# Side-chain changes in a minibinder against ubiquitinyl hydrolase 1

The target was ubiquitinyl hydrolase 1 from Streptococcaceae.

Target sequence: MEERFTDLCTAHKLANIFEYEPKTVQNYISQMRRDPEYGKYVVGPRRHTMVSYAGFYDYWISKGEKQREML

Starting minibinder: HHALISEREIEELIRSLEDLAENDPDMSPEDRAELRELIREYKETRSKEILYVLLLWYITYMGDKLGMSPDEIDRLVDEAHIRVFGQ

Modelled complex:
Amino acid sequence: MEERFTDLCTAHKLANIFEYEPKTVQNYISQMRRDPEYGKYVVGPRRHTMVSYAGFYDYWISKGEKQREML
Amino acid sequence: HHALISEREIEELIRSLEDLAENDPDMSPEDRAELRELIREYKETRSKEILYVLLLWYITYMGDKLGMSPDEIDRLVDEAHIRVFGQ
Repeated sequence: MEERFTDLCTAHKLANIFEYEPKTVQNYISQMRRDPEYGKYVVGPRRHTMVSYAGFYDYWISKGEKQREML
Repeated sequence: HHALISEREIEELIRSLEDLAENDPDMSPEDRAELRELIREYKETRSKEILYVLLLWYITYMGDKLGMSPDEIDRLVDEAHIRVFGQ
């Protein structure tokens, strides 16, 4: 079993790492929370959500693959 | 600060989180339910991973209530990792 709670990041930290606007990161996290596969990586209070870095990265990759398939 | 979290500090953290879950009027029902479940799981398992989640919950929730900046909160989050896992 992956230990999804050892690499938790705040949205603010993820925005800094990826050089994204905070809103962009918050939108990704909101989508992850609702996703049946990726929701398990999202924890914490709604206003201060934390996300596994590995989970966020995998989600980001999968979203890019889905976009290419639709084009 | 590089010291591992002590048993006394863990007990103080759990009591503080229980008080928030019971008494904080600002906490949403969804957050309250999640926090209660995490506390229950920690007491049953004593998992370091769940302890880390609880510590981060406290830091982020209380940090915002106390007006801490996101950078200050992230610094405490980094320190919390070391305090729970040693790295």

Every structure and every verdict on binding here came from prediction, not measurement.

## The faces of binder helices 2, 3 and 4

The first round made Val77→Ala in binder helix 4, a change predicted to be neutral. Valine had only grazed target Thr10, and alanine made no lasting contact, while binder Tyr52 picked up packing against target Phe5 and Thr6. The valine had probably contributed little. The starting sequence remained the best design so far.

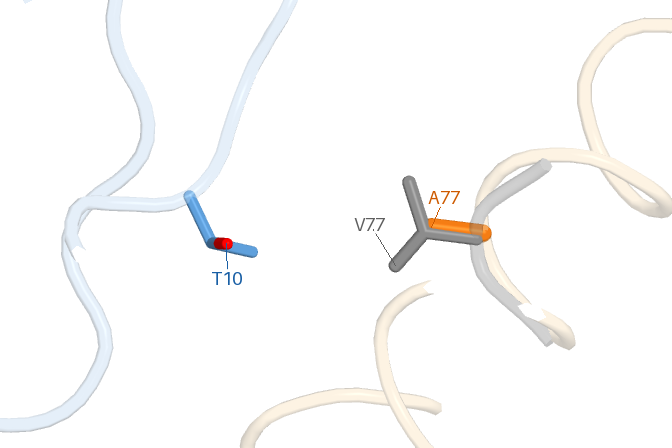
Val77→Ala beside target Thr10, with the old side chain in gray, the new one in orange and the target's residues in blue. Dashes in these pictures mark polar contacts in a single prediction; the discussion ignores those that don't recur across predictions.

With Leu56→Ile in helix 3, the modelled interaction got weaker. Both side chains rested against target Leu8 and Met50, and binder Tyr52 again gained target Phe5 and Thr6, so the contacts alone did not explain the loss. Isoleucine branches closer to the backbone than leucine and may have fitted this hydrophobic patch less well. Leucine stayed.

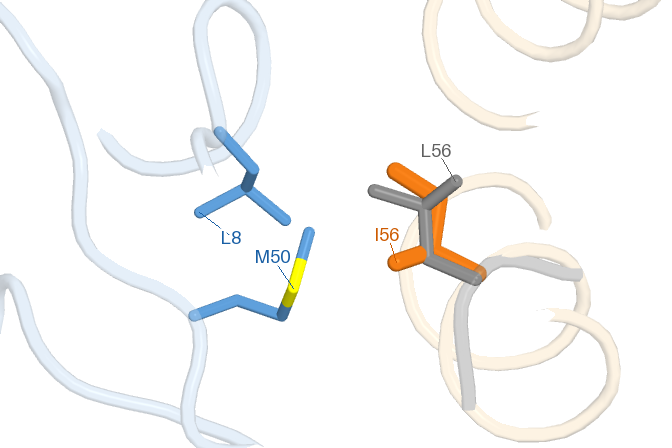
Leu56→Ile with target Leu8 and Met50.

Asp31→Phe in helix 2 made no appreciable difference in silico and was not kept. Aspartate had lain against target Pro45 and hydrogen-bonded to the backbone of target Arg46. The ring kept the proline contact but exchanged the bond for packing on target His48. Elsewhere, among other shifts, binder Glu41 gained a salt bridge to target Arg4 and binder Glu34 lost its bond to the backbone of target Gly44. The gains and losses plausibly cancelled.

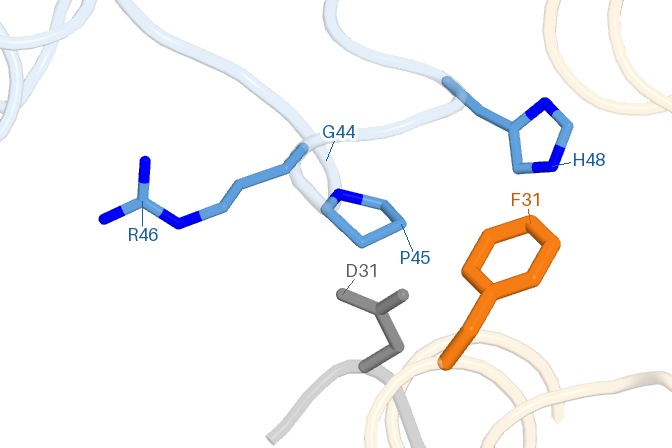
Asp31→Phe with target Gly44, Pro45, Arg46 and His48.

Back in helix 3, Leu56→Val was computed to be unfavorable and was dropped. Valine still reached target Leu8 and Met50, and binder Tyr52 added contacts with target Phe5, Thr6 and the Leu8 backbone. Valine and isoleucine are both β-branched and less suited to helices than leucine, which suggested that hydrophobicity alone was not enough here.

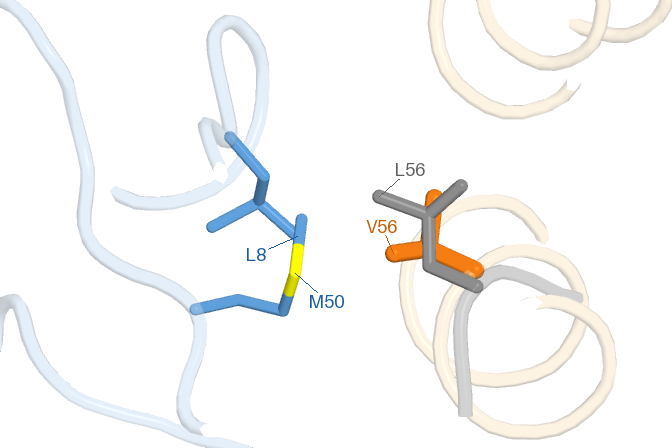
Leu56→Val with target Leu8 and Met50.

The neighboring change, Trp57→Val, underperformed the starting design in silico. Tryptophan had covered target Gly44 and Pro45, whereas valine reached only the proline. Binder Tyr61 also shifted from target Pro45 to His48, and binder Asp64 lost its hydrogen bond to that histidine. Glycine leaves a loop's backbone exposed, and a broad, flat ring probably covered it better than a small branch could. Trp57 was retained.

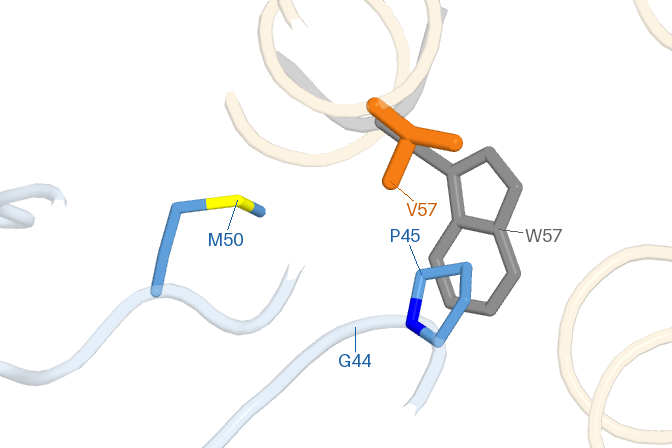
Trp57→Val with target Gly44, Pro45 and Met50.

## Binder helix 4 and the surface around target Thr10

Val77→Met was predicted to be beneficial. Where valine had scarcely reached target Thr10, methionine packed against both Thr10 and Met50 of the target. Binder Thr60 also gained contact with target Pro45 and Met50, and binder Asp64 with target Arg47. A long, flexible side chain apparently filled space that neither valine nor alanine could. This became the best design so far, and later rounds carried Met77.

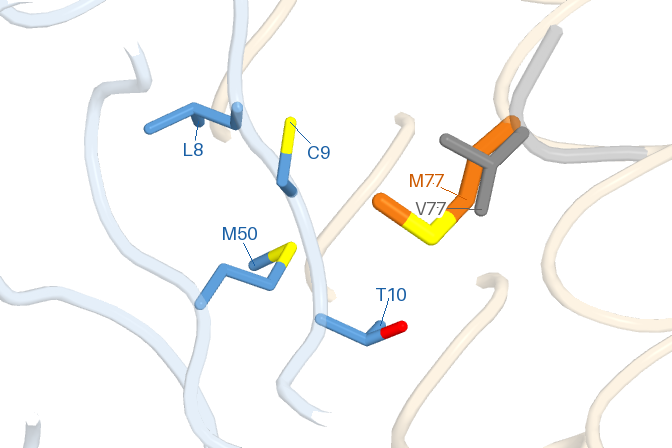
Val77→Met with target Leu8, Cys9, Thr10 and Met50.

On that background, Ile73→Tyr, one turn away in helix 4, weakened the modelled interaction and was set aside. Tyrosine kept isoleucine's packing against target His48 and added a hydrogen bond to it. Binder Met77 gained target Leu8, but binder Thr60 lost target Pro45. The larger ring may have disturbed nearby packing by more than the new bond repaid.

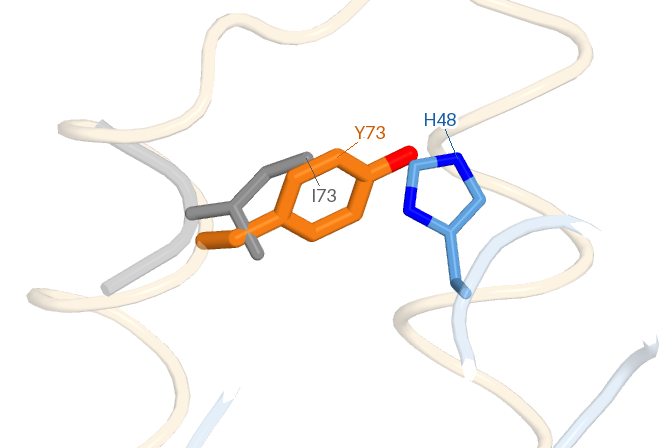
Ile73→Tyr with target His48.

Farther along the helix, His81→Asn was predicted to be deleterious. Both residues hydrogen-bonded to the backbone of target Thr6 and nothing else shifted, so the contacts offered no explanation. Preserving that bond was not sufficient to replace the histidine, which stayed.

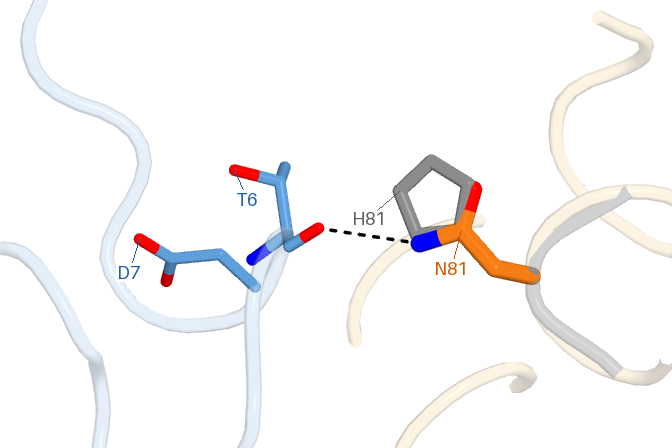
His81→Asn with target Thr6 and Asp7.

The next round tried Met77→Trp, which underperformed the best design so far by a wide margin in silico. The indole touched target Leu8 and Cys9 as well as methionine's partners, Thr10 and Met50. However, the packing that binder Thr60 and Asp64 had gained alongside methionine disappeared. A rigid, bulky ring probably crowded a site to which methionine could adapt, and Met77 was kept.

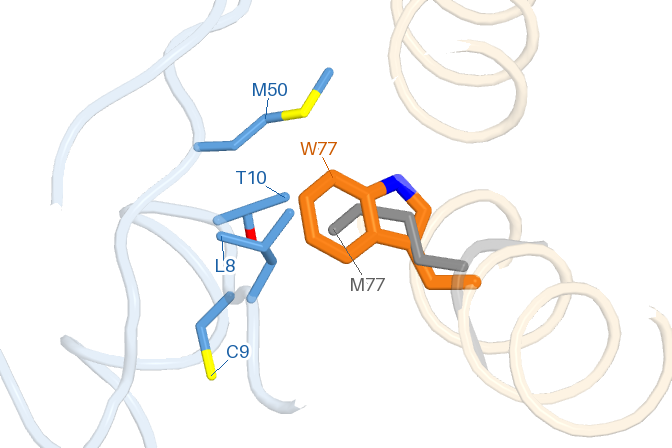
Met77→Trp with target Leu8, Cys9, Thr10 and Met50.

Asp74→Phe, also in helix 4, was computed to be strongly unfavorable. In the best design so far, aspartate hydrogen-bonded to target Thr10. Phenylalanine could not make that bond and leaned on target His12, while binder Pro70 lost its own contact with that histidine. A small polar group seemed better matched to this spot than a large ring, and aspartate remained.

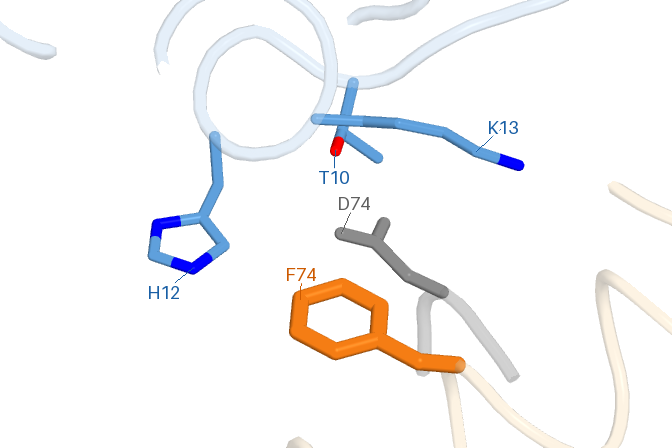
Asp74→Phe with target Thr10, His12 and Lys13.

## Around target Arg46, His48 and His12

In a binder loop, Ser28→Trp made the modelled interaction weaker and was not adopted. Serine had only brushed target Arg46, and tryptophan packed against it. Aromatic rings often pair well with arginine, but here binder Thr60 lost its packing with target Pro45, as did binder Asp64 with target Arg47. Those losses may have outweighed the local gain.

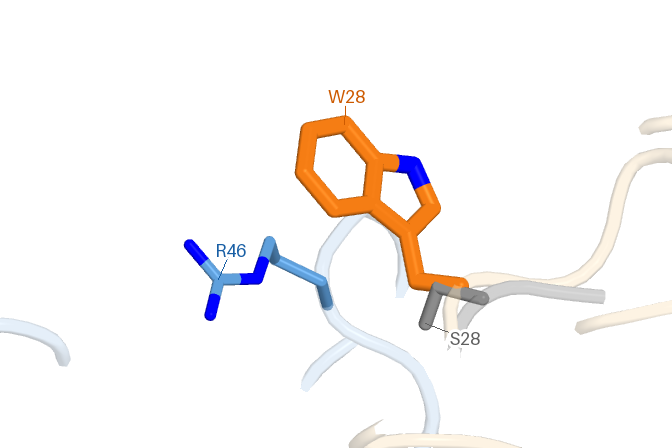
Ser28→Trp with target Arg46.

For Ile73→Ser in helix 4, the prediction was strongly deleterious. Isoleucine had sat against target His48, whereas serine held no consistent contact, and binder Thr60 and Asp64 lost packing too. Taken with the tyrosine result, this suggested that the position suited a medium-sized hydrophobic side chain. Isoleucine stayed in place.

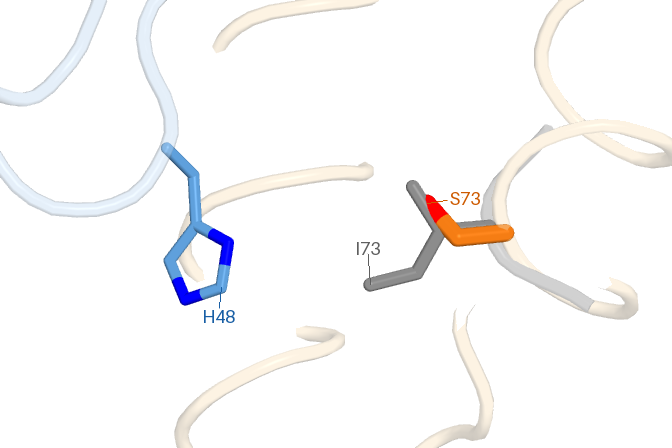
Ile73→Ser with target His48.

The loop change Ser28→Arg underperformed in silico. Unlike serine, arginine packed against target Arg46, but that brought two positive charges together, and binder Thr60 and Asp64 again lost packing. Repulsion may have contributed, although the similar outcome with uncharged tryptophan pointed to bulk as a shared problem. Serine was retained.

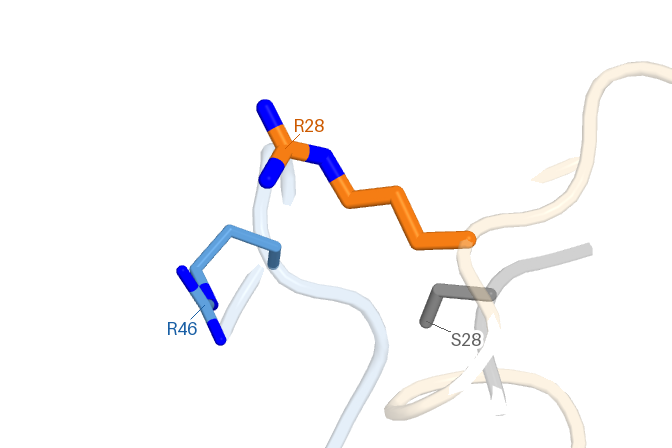
Ser28→Arg with target Arg46.

With Asp74→Trp in helix 4, the modelled interaction got much weaker, and the change was discarded. Aspartate had bonded to target Thr10, but the variant could not be placed reliably on the target, so its contacts were unknown. The outcome was consistent with the phenylalanine round, though neither separated the cost of added bulk from that of losing the carboxylate.

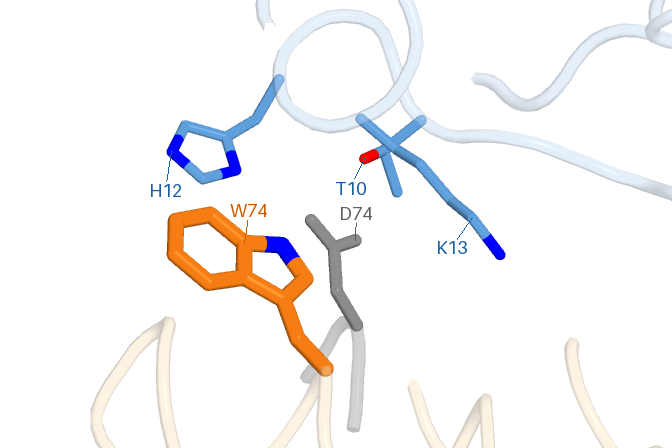
Asp74→Trp with target Thr10, His12 and Lys13.

## Binder helix 3, from target Phe5 to Met50

Glu49→His in helix 3 was computed to be favorable. Glutamate had made only glancing contact with target Glu2, Phe5 and Thr6, while histidine settled against Glu2 and Phe5. Its ring probably offered the phenylalanine a better packing surface, and removing a negative charge near the target's acidic N-terminus may also have helped. His49 joined Met77 in the best design so far.

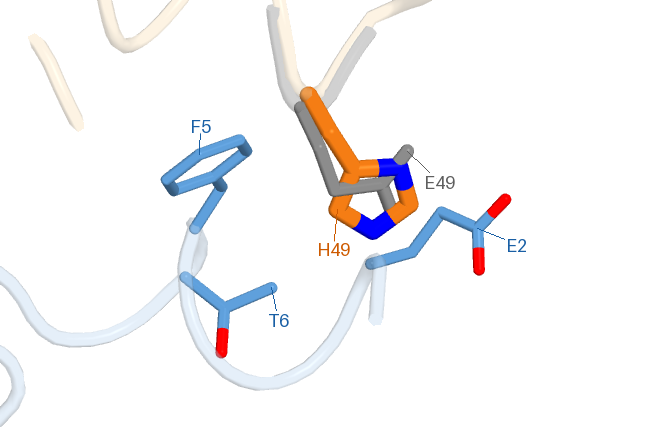
Glu49→His with target Glu2, Phe5 and Thr6.

Thr60→Val, in the same helix, outperformed that design in silico and was kept. Both residues packed against target Pro45, His48 and Met50, and the only other difference was that binder Asp64 lost its salt bridge to target Arg47. No new contact accounted for the gain. Valine has nearly threonine's shape, with a methyl replacing the hydroxyl, which likely suited these largely nonpolar surroundings.

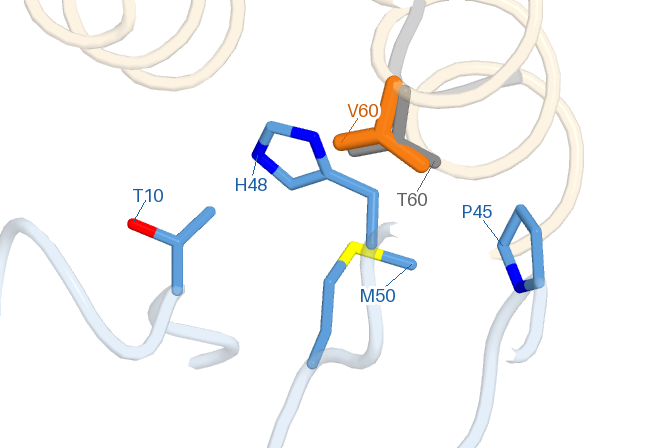
Thr60→Val with target Thr10, Pro45, His48 and Met50.

## The interface as a whole

The best design overall combined Val77→Met, Glu49→His and Thr60→Val. Its modelled interaction was much stronger than that of the starting design, and its interface was predicted with confidence.

Final sequence: HHALISEREIEELIRSLEDLAENDPDMSPEDRAELRELIREYKETRSKHILYVLLLWYIVYMGDKLGMSPDEIDRLMDEAHIRVFGQ

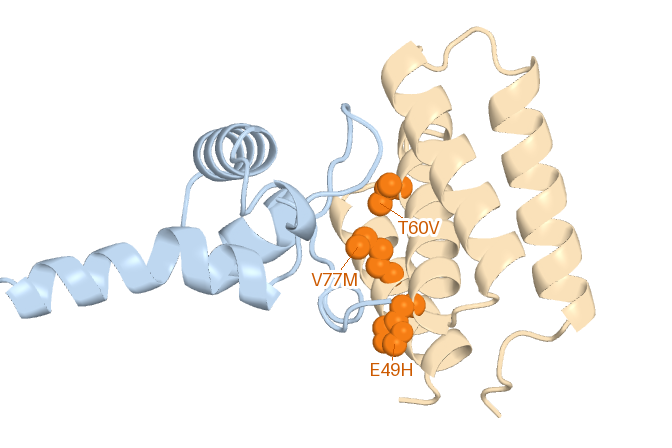
The final complex, with the target in pale blue, the binder in pale orange and the side chains that differ from the start as orange spheres.

The predictions favored a closely fitted hydrophobic center around target Leu8, Pro45, His48 and Met50. On the binder, that meant leucine at 56, a broad tryptophan at 57 over target Gly44 and Pro45, nonpolar valine at 60, isoleucine at 73, and flexible methionine at 77 reaching target Cys9, Thr10 and Met50.

Around that center, they favored binder His49 against target Phe5, Asp74 bonded to target Thr10, and His81 bonded to the backbone of target Thr6. Binder position 31 accepted either aspartate or phenylalanine. The final model also packed binder Tyr52 and Val53 against target Phe5 and formed salt bridges from binder Glu34 and Asp78 to target Arg33 and Lys13, respectively, although those positions were never varied.

The predictions disfavored β-branched residues at binder position 56, small ones at 57 and 73, asparagine at 81, large aromatic rings at 73, 74 and 77, and bulky side chains at 28. Extra contacts alone were a poor guide: the changes computed to be favorable matched the local size and polarity while leaving neighboring packing intact.